# Substitutions in a minibinder against a HIT family hydrolase

The target was a Bacillota protein from the group comprising diadenosine tetraphosphate (Ap4A) hydrolase and other HIT family hydrolases.

Target sequence: MENCLFCKIIKGEIPSSKVYEDDEMLIFKDIAPQAKIHYLLVLKEHFANICEMTDEQAVTLARCLKKLSGMVDELGLQGGFRLVSNKGADACQSVEHLHIHILGGEKLSEKMA

Starting binder, 74 residues: GLLEELLAIRRQVKANIEAGNVRAVKRLRRKNRRIERRVARAARAGDLSRLEILMNRFIAFTIADNVDRFLAAQ

A model of the two together, with the target as the first chain:
Amino acid sequence: MENCLFCKIIKGEIPSSKVYEDDEMLIFKDIAPQAKIHYLLVLKEHFANICEMTDEQAVTLARCLKKLSGMVDELGLQGGFRLVSNKGADACQSVEHLHIHILGGEKLSEKMA
Amino acid sequence: GLLEELLAIRRQVKANIEAGNVRAVKRLRRKNRRIERRVARAARAGDLSRLEILMNRFIAFTIADNVDRFLAAQ
């Protein structure tokens, strides 16, 4: 997408602080971290949120989350982490390209929101 | 514009990190911070679209991250 920030980052037009990349996803640092470790897991395929994904895209997302489970220690998340996917204005979604926040590296608040 | 200036700084940071030139990297850190302030002012003035603001912030953040990692290793 020409006007999508995350598509530009995936294509290399805009740099990011990458921590992992393969043919299906890119993981990079959030520029406004809400925890000691705050990454974004971004699927390379463009769709806005989980409500807009096809069955094939759901399988891709599941595969990517499974890959994430295998890299927890190397990403510094061994103490625990929280995954957040935002959809719509009430959830403050500002980039309409599916991404999962990964929050960890410290004790997180028990309050979820 | 500001985006091209930031991308040029990023290229210079990469080159000077590869060369181990700490003084040049510190100077480039200062230039990056000055451009970040210019981006903030332009955003407040309504001179940048939302996409432009985010693009510039991502570039500046990436530069700062690369510099911080390099300097911490010195």

The binder's third helix lay across a hydrophobic patch formed by target Leu5, Ile9, Ile14, Pro15, Phe28 and Ile31, with its first helix also reaching Pro15. Target Asn3, Lys8, Ser16, Ser17 and Lys29 added polar groups to the site.

All structures and outcomes here were computed, and none was measured in an experiment. Each variant was compared with the parent sequence, meaning the best design at that point.

## Phe61Tyr

Binder Phe61, in helix 3, rested against target Lys29 and Ile31. With tyrosine there, predicted binding was far weaker. The variant could not be placed reliably on the target, so its contacts are unknown, but the added hydroxyl may have lacked room or a hydrogen-bond partner.

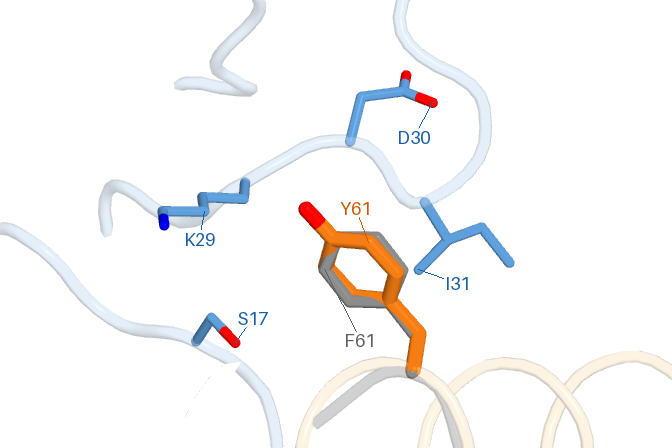
Phe61Tyr, overlaid on the parent's pose near target Ser17, Lys29, Asp30 and Ile31, with the old side chain gray, the new one orange and target residues blue. Dashes in these pictures mark polar contacts in a single prediction; some don't hold up in repeat predictions, and the text doesn't count them.

## Arg69Lys

Further along helix 3, Arg69 held its positive charge near that of target Lys29. The substitution to lysine was predicted to be neutral and was not kept. Lys69 also sat close to Lys29, presumably preserving any repulsion.

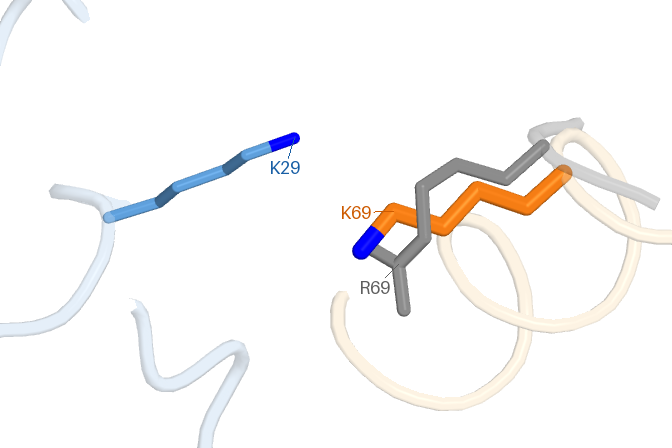
Arg69Lys beside target Lys29.

## Arg10Tyr

Arg10 reached from helix 1 to target Pro15. Tyrosine at this position was predicted to be beneficial, and it entered the parent sequence. The partner was still Pro15, so the gain probably came from a better match, since aromatic faces stack well against proline rings.

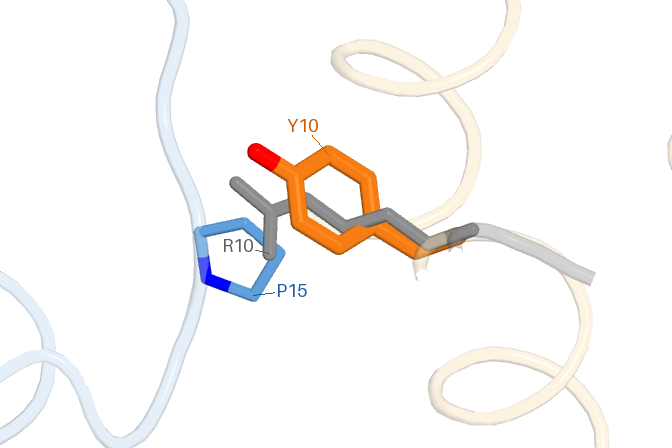
Arg10Tyr beside target Pro15.

## Met55Val

Met55, in helix 3, lay against target Lys8 and Ile14. Replacing it with valine made predicted binding much weaker. Val55 kept Ile14 but lost Lys8, and neighbouring binder Leu54 came away from target Leu5. The short, branched side chain probably could not span the surface that methionine had covered.

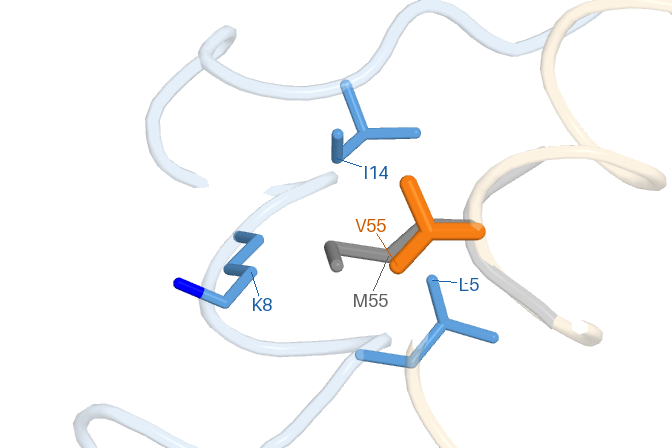
Met55Val with target Leu5, Lys8 and Ile14.

## Leu7Ile

In helix 1, Leu7 only grazed target Glu13 and Pro15. Its isomer isoleucine was predicted to be deleterious. Ile7 retained just the faint contact with Glu13. So small a loss hardly explains the result, though branching at the beta carbon may also have suited the helix less well.

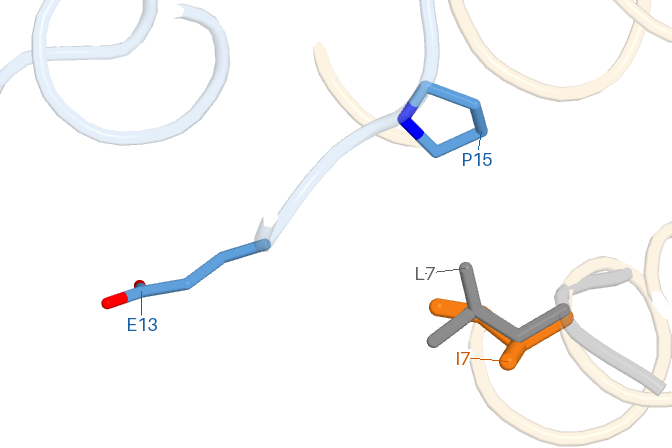
Leu7Ile near target Glu13 and Pro15.

## Leu3Val

A turn earlier, binder Leu3 made glancing contact with target Ile14. Predicted binding was stronger with valine, which was carried forward alongside Tyr10. Val3 also touched Ile14 only lightly, so the contacts offer no explanation for the gain.

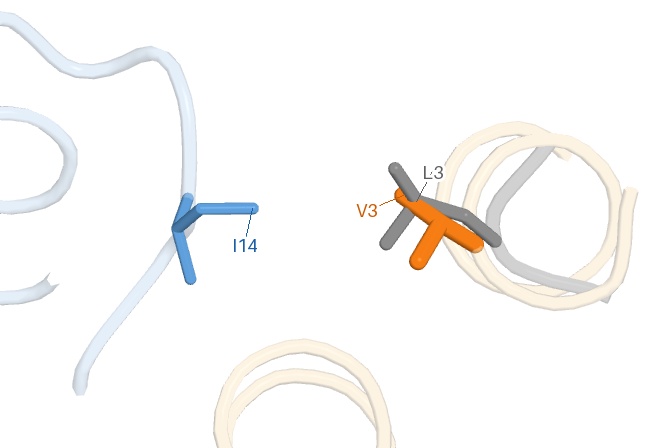
Leu3Val near target Ile14.

## Leu51Val

Leu51, in helix 3, covered target Asn3 and Leu5. Shortening it to valine weakened predicted binding. Val51 merely brushed Asn3 and no longer met Leu5, suggesting that leucine's extra length was needed to reach this end of the hydrophobic patch.

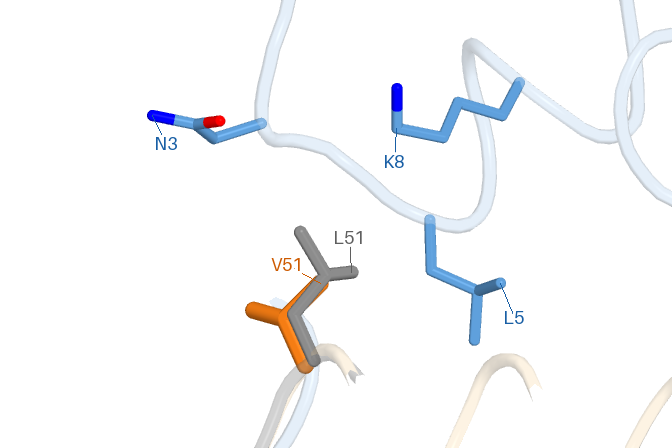
Leu51Val with target Asn3, Leu5 and Lys8.

## Thr62His

In the parent sequence, Thr62 of helix 3 sat against target Pro15 and Ser16 and hydrogen-bonded to the Pro15 backbone. Histidine was predicted to be strongly deleterious. His62 touched Pro15, Ser16 and Ser17, bonding to the backbone of both serines and to the Ser17 side chain, but the bond to Pro15 was gone. The new bonds apparently could not repay that loss, or the cost of fitting a ring where a small residue had been.

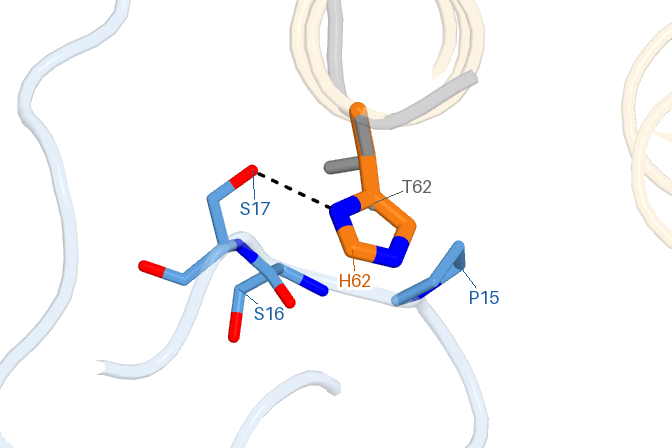
Thr62His with target Pro15, Ser16 and Ser17.

## Arg57Gln

Arg57 leaned from helix 3 onto target Ile31. Glutamine left predicted binding essentially unchanged, and the parent sequence kept arginine. Gln57 scarcely reached Ile31, which implies that this contact contributed little.

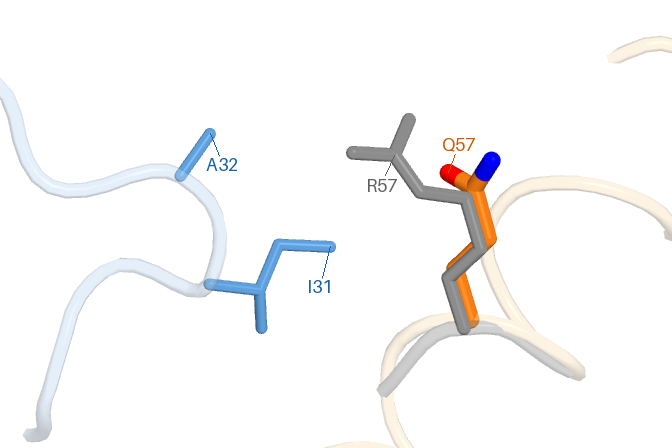
Arg57Gln near target Ile31 and Ala32.

## Met55Asn

This variant put asparagine in place of binder Met55, the residue spanning target Lys8 and Ile14. Predicted binding was far weaker. Like valine, Asn55 met only Ile14. Lost reach was again a likely cause, perhaps compounded by setting a polar amide against a hydrophobic side chain.

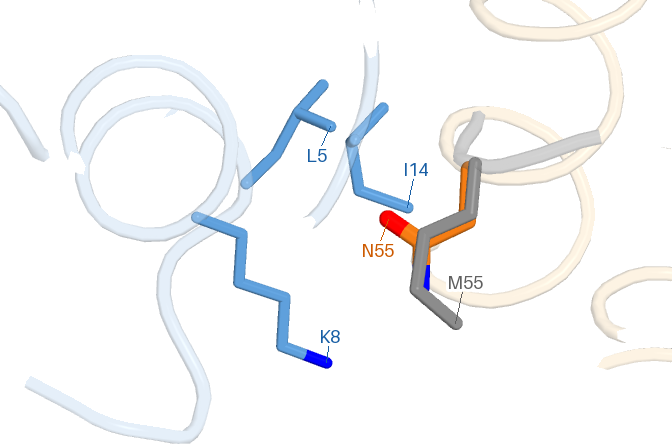
Met55Asn with target Leu5, Lys8 and Ile14.

## Met55Ile

The same methionine, still against target Lys8 and Ile14, was next changed to isoleucine. The substitution was predicted to be highly deleterious. Ile55 kept both partners, so losing Lys8 cannot be the whole story at this position. Together with valine and asparagine, it points to a fit that depended on methionine's long, flexible, unbranched shape.

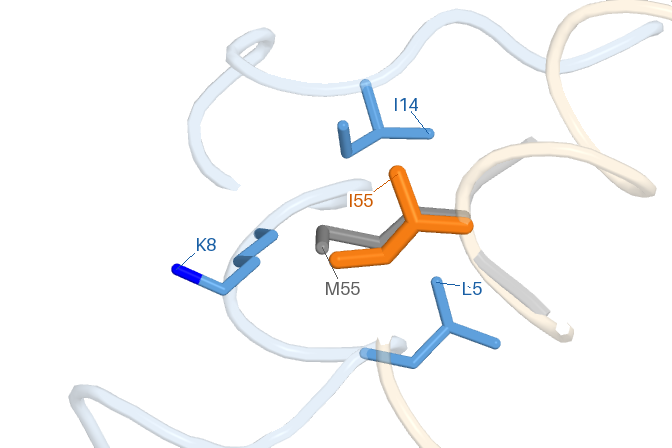
Met55Ile with target Leu5, Lys8 and Ile14.

## Leu54Ile

Leu54, in helix 3, contacted target Leu5. The isoleucine variant had weaker predicted binding. Ile54 still met Leu5, leaving no obvious cause in the contacts; as at binder position 7, a beta-branched residue may have sat less comfortably in the helix.

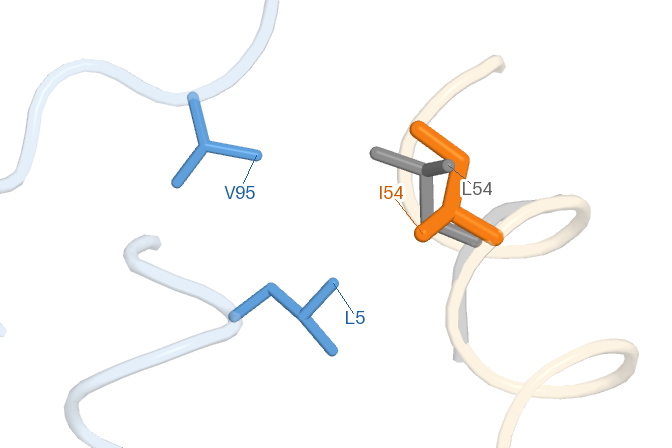
Leu54Ile near target Leu5 and Val95.

## Phe58Gln

At the centre of the interface, Phe58 of helix 3 nestled among target Leu5, Phe6, Ile9, Phe28 and Ile31. Glutamine was predicted to be beneficial, and it joined Val3 and Tyr10 in the parent sequence.

Gln58 lay against target Leu5, Ile9 and Ile14 and formed a hydrogen bond to the Pro15 backbone. It gave up the ring's other partners, while binder Leu54 lost target Leu5 and binder Arg57 lost target Ile31. Satisfying a backbone group beside the hydrophobic patch plausibly outweighed these losses, with glutamine's methylene groups preserving some nonpolar contact.

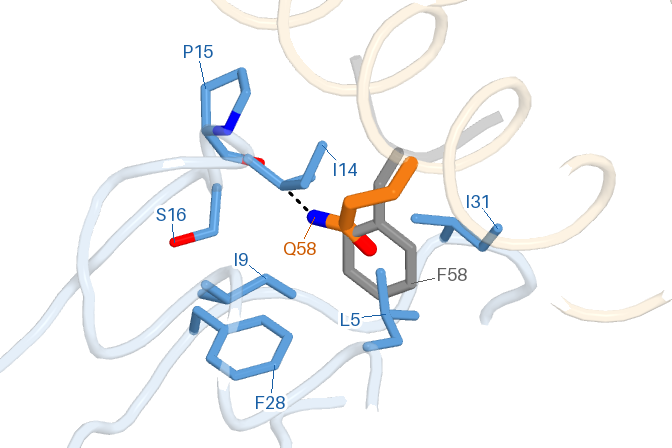
Phe58Gln among target Leu5, Ile9, Ile14, Pro15, Ser16, Phe28 and Ile31.

## Arg33Lys

Arg33, in helix 2, had no consistent contact with the target. Lysine was predicted to be neutral and was not adopted. It found no steady partner either, and little effect would be expected from keeping the same charge away from the interface.

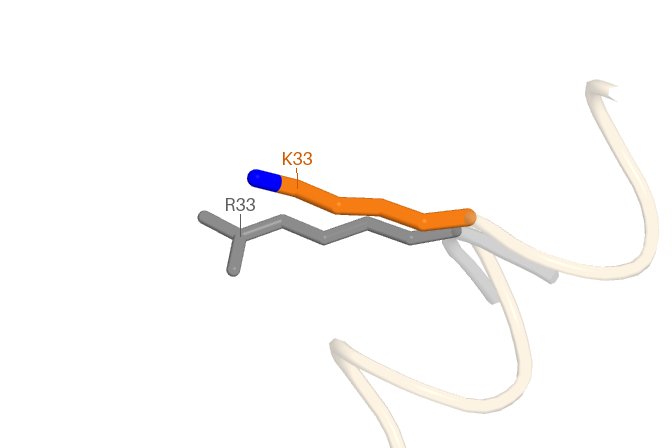
Arg33Lys, with no target residue close enough to be drawn.

## Ile59Pro

Ile59, in helix 3, pressed against target Ile14 and Pro15. With proline in its place, predicted binding was weaker. Pro59 held only Pro15, and target Leu5 lost binder Leu51 while gaining binder Met55. Proline lacks the amide hydrogen that a helix uses for its backbone bonds, so a local distortion may have caused this rearrangement.

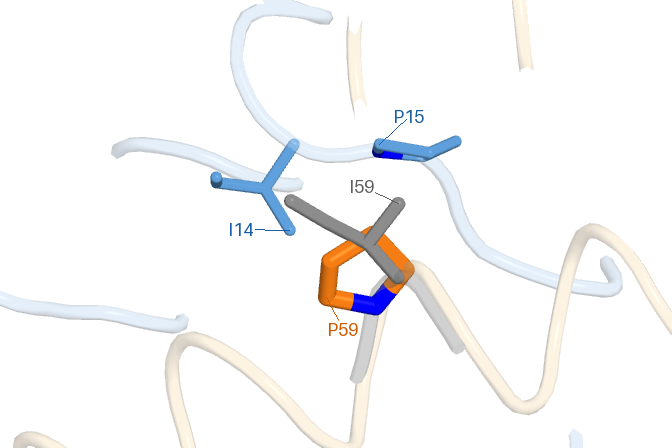
Ile59Pro beside target Ile14 and Pro15.

## Gln58Trp

Binder Gln58, which touched target Leu5, Ile9 and Ile14 and bonded to the Pro15 backbone, was replaced by tryptophan. This was predicted to be deleterious, so glutamine stayed.

Trp58 spread across target Leu5, Phe6, Ile9, Ser16, Phe28, Ile31 and Leu40, and binder Leu54 and Arg57 recovered their former partners. Like phenylalanine, however, it lacked both the Pro15 hydrogen bond and the Ile14 contact. Those particular interactions seem to have mattered more than broad hydrophobic coverage.

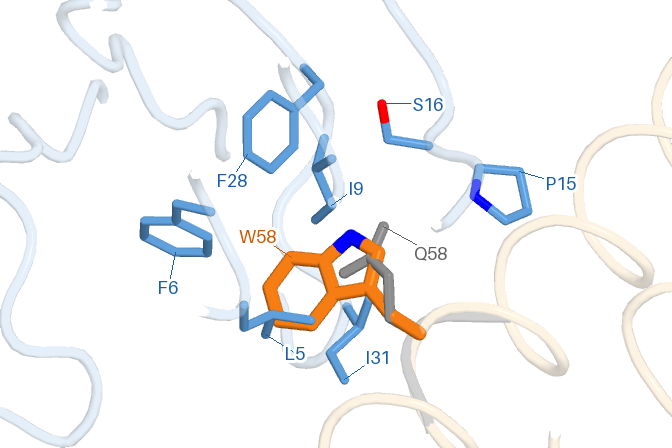
Gln58Trp among target Leu5, Phe6, Ile9, Pro15, Ser16, Phe28 and Ile31.

## The resulting design

The best design combined Leu3Val, Arg10Tyr and Phe58Gln. Its predicted binding was far stronger than that of the starting binder, and its interface was modelled with confidence.

Final sequence: GLVEELLAIYRQVKANIEAGNVRAVKRLRRKNRRIERRVARAARAGDLSRLEILMNRQIAFTIADNVDRFLAAQ

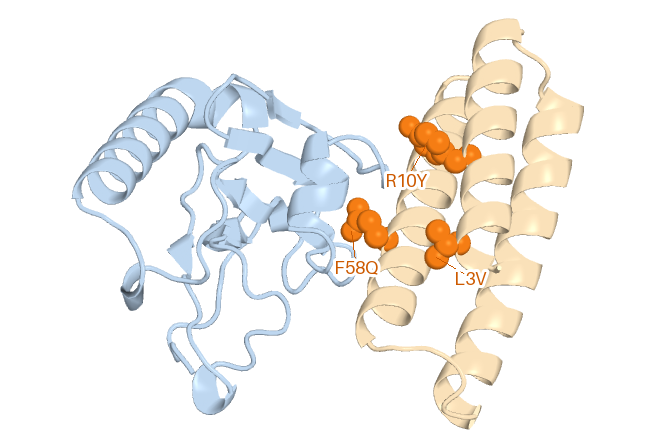
The whole final complex, with the target pale blue, the binder pale orange and the side chains that differ from the start as orange spheres.

## What this target wants from a binder

Helix 3 carried most of the modelled interface. Along it, the predictions favored leucine at 51 to reach target Asn3 and Leu5, methionine at 55 across Lys8 and Ile14, isoleucine at 59 on Ile14 and Pro15, and phenylalanine at 61 against Lys29 and Ile31. At 58 and 62 they favored modestly sized polar residues, glutamine and threonine, each bonding to the target's Pro15 backbone. In helix 1 they preferred tyrosine at 10 against that same proline and, for unclear reasons, valine at 3.

Binder Asp65 made a hydrogen bond to target Ser17 and a salt bridge to Lys29, and binder Arg50 touched target Ser94, but neither position was varied. The substitutions tried at binder positions 33, 57 and 69 made little predicted difference.

The predictions argued most strongly against valine, isoleucine or asparagine at 55, tyrosine at 61 and histidine at 62. They also disfavored beta-branched replacements for the leucines at 7, 51 and 54, proline at 59, and large aromatic rings at 58. At this site, a close fit and hydrogen bonds to the Pro15 backbone appeared to count for more than added contact.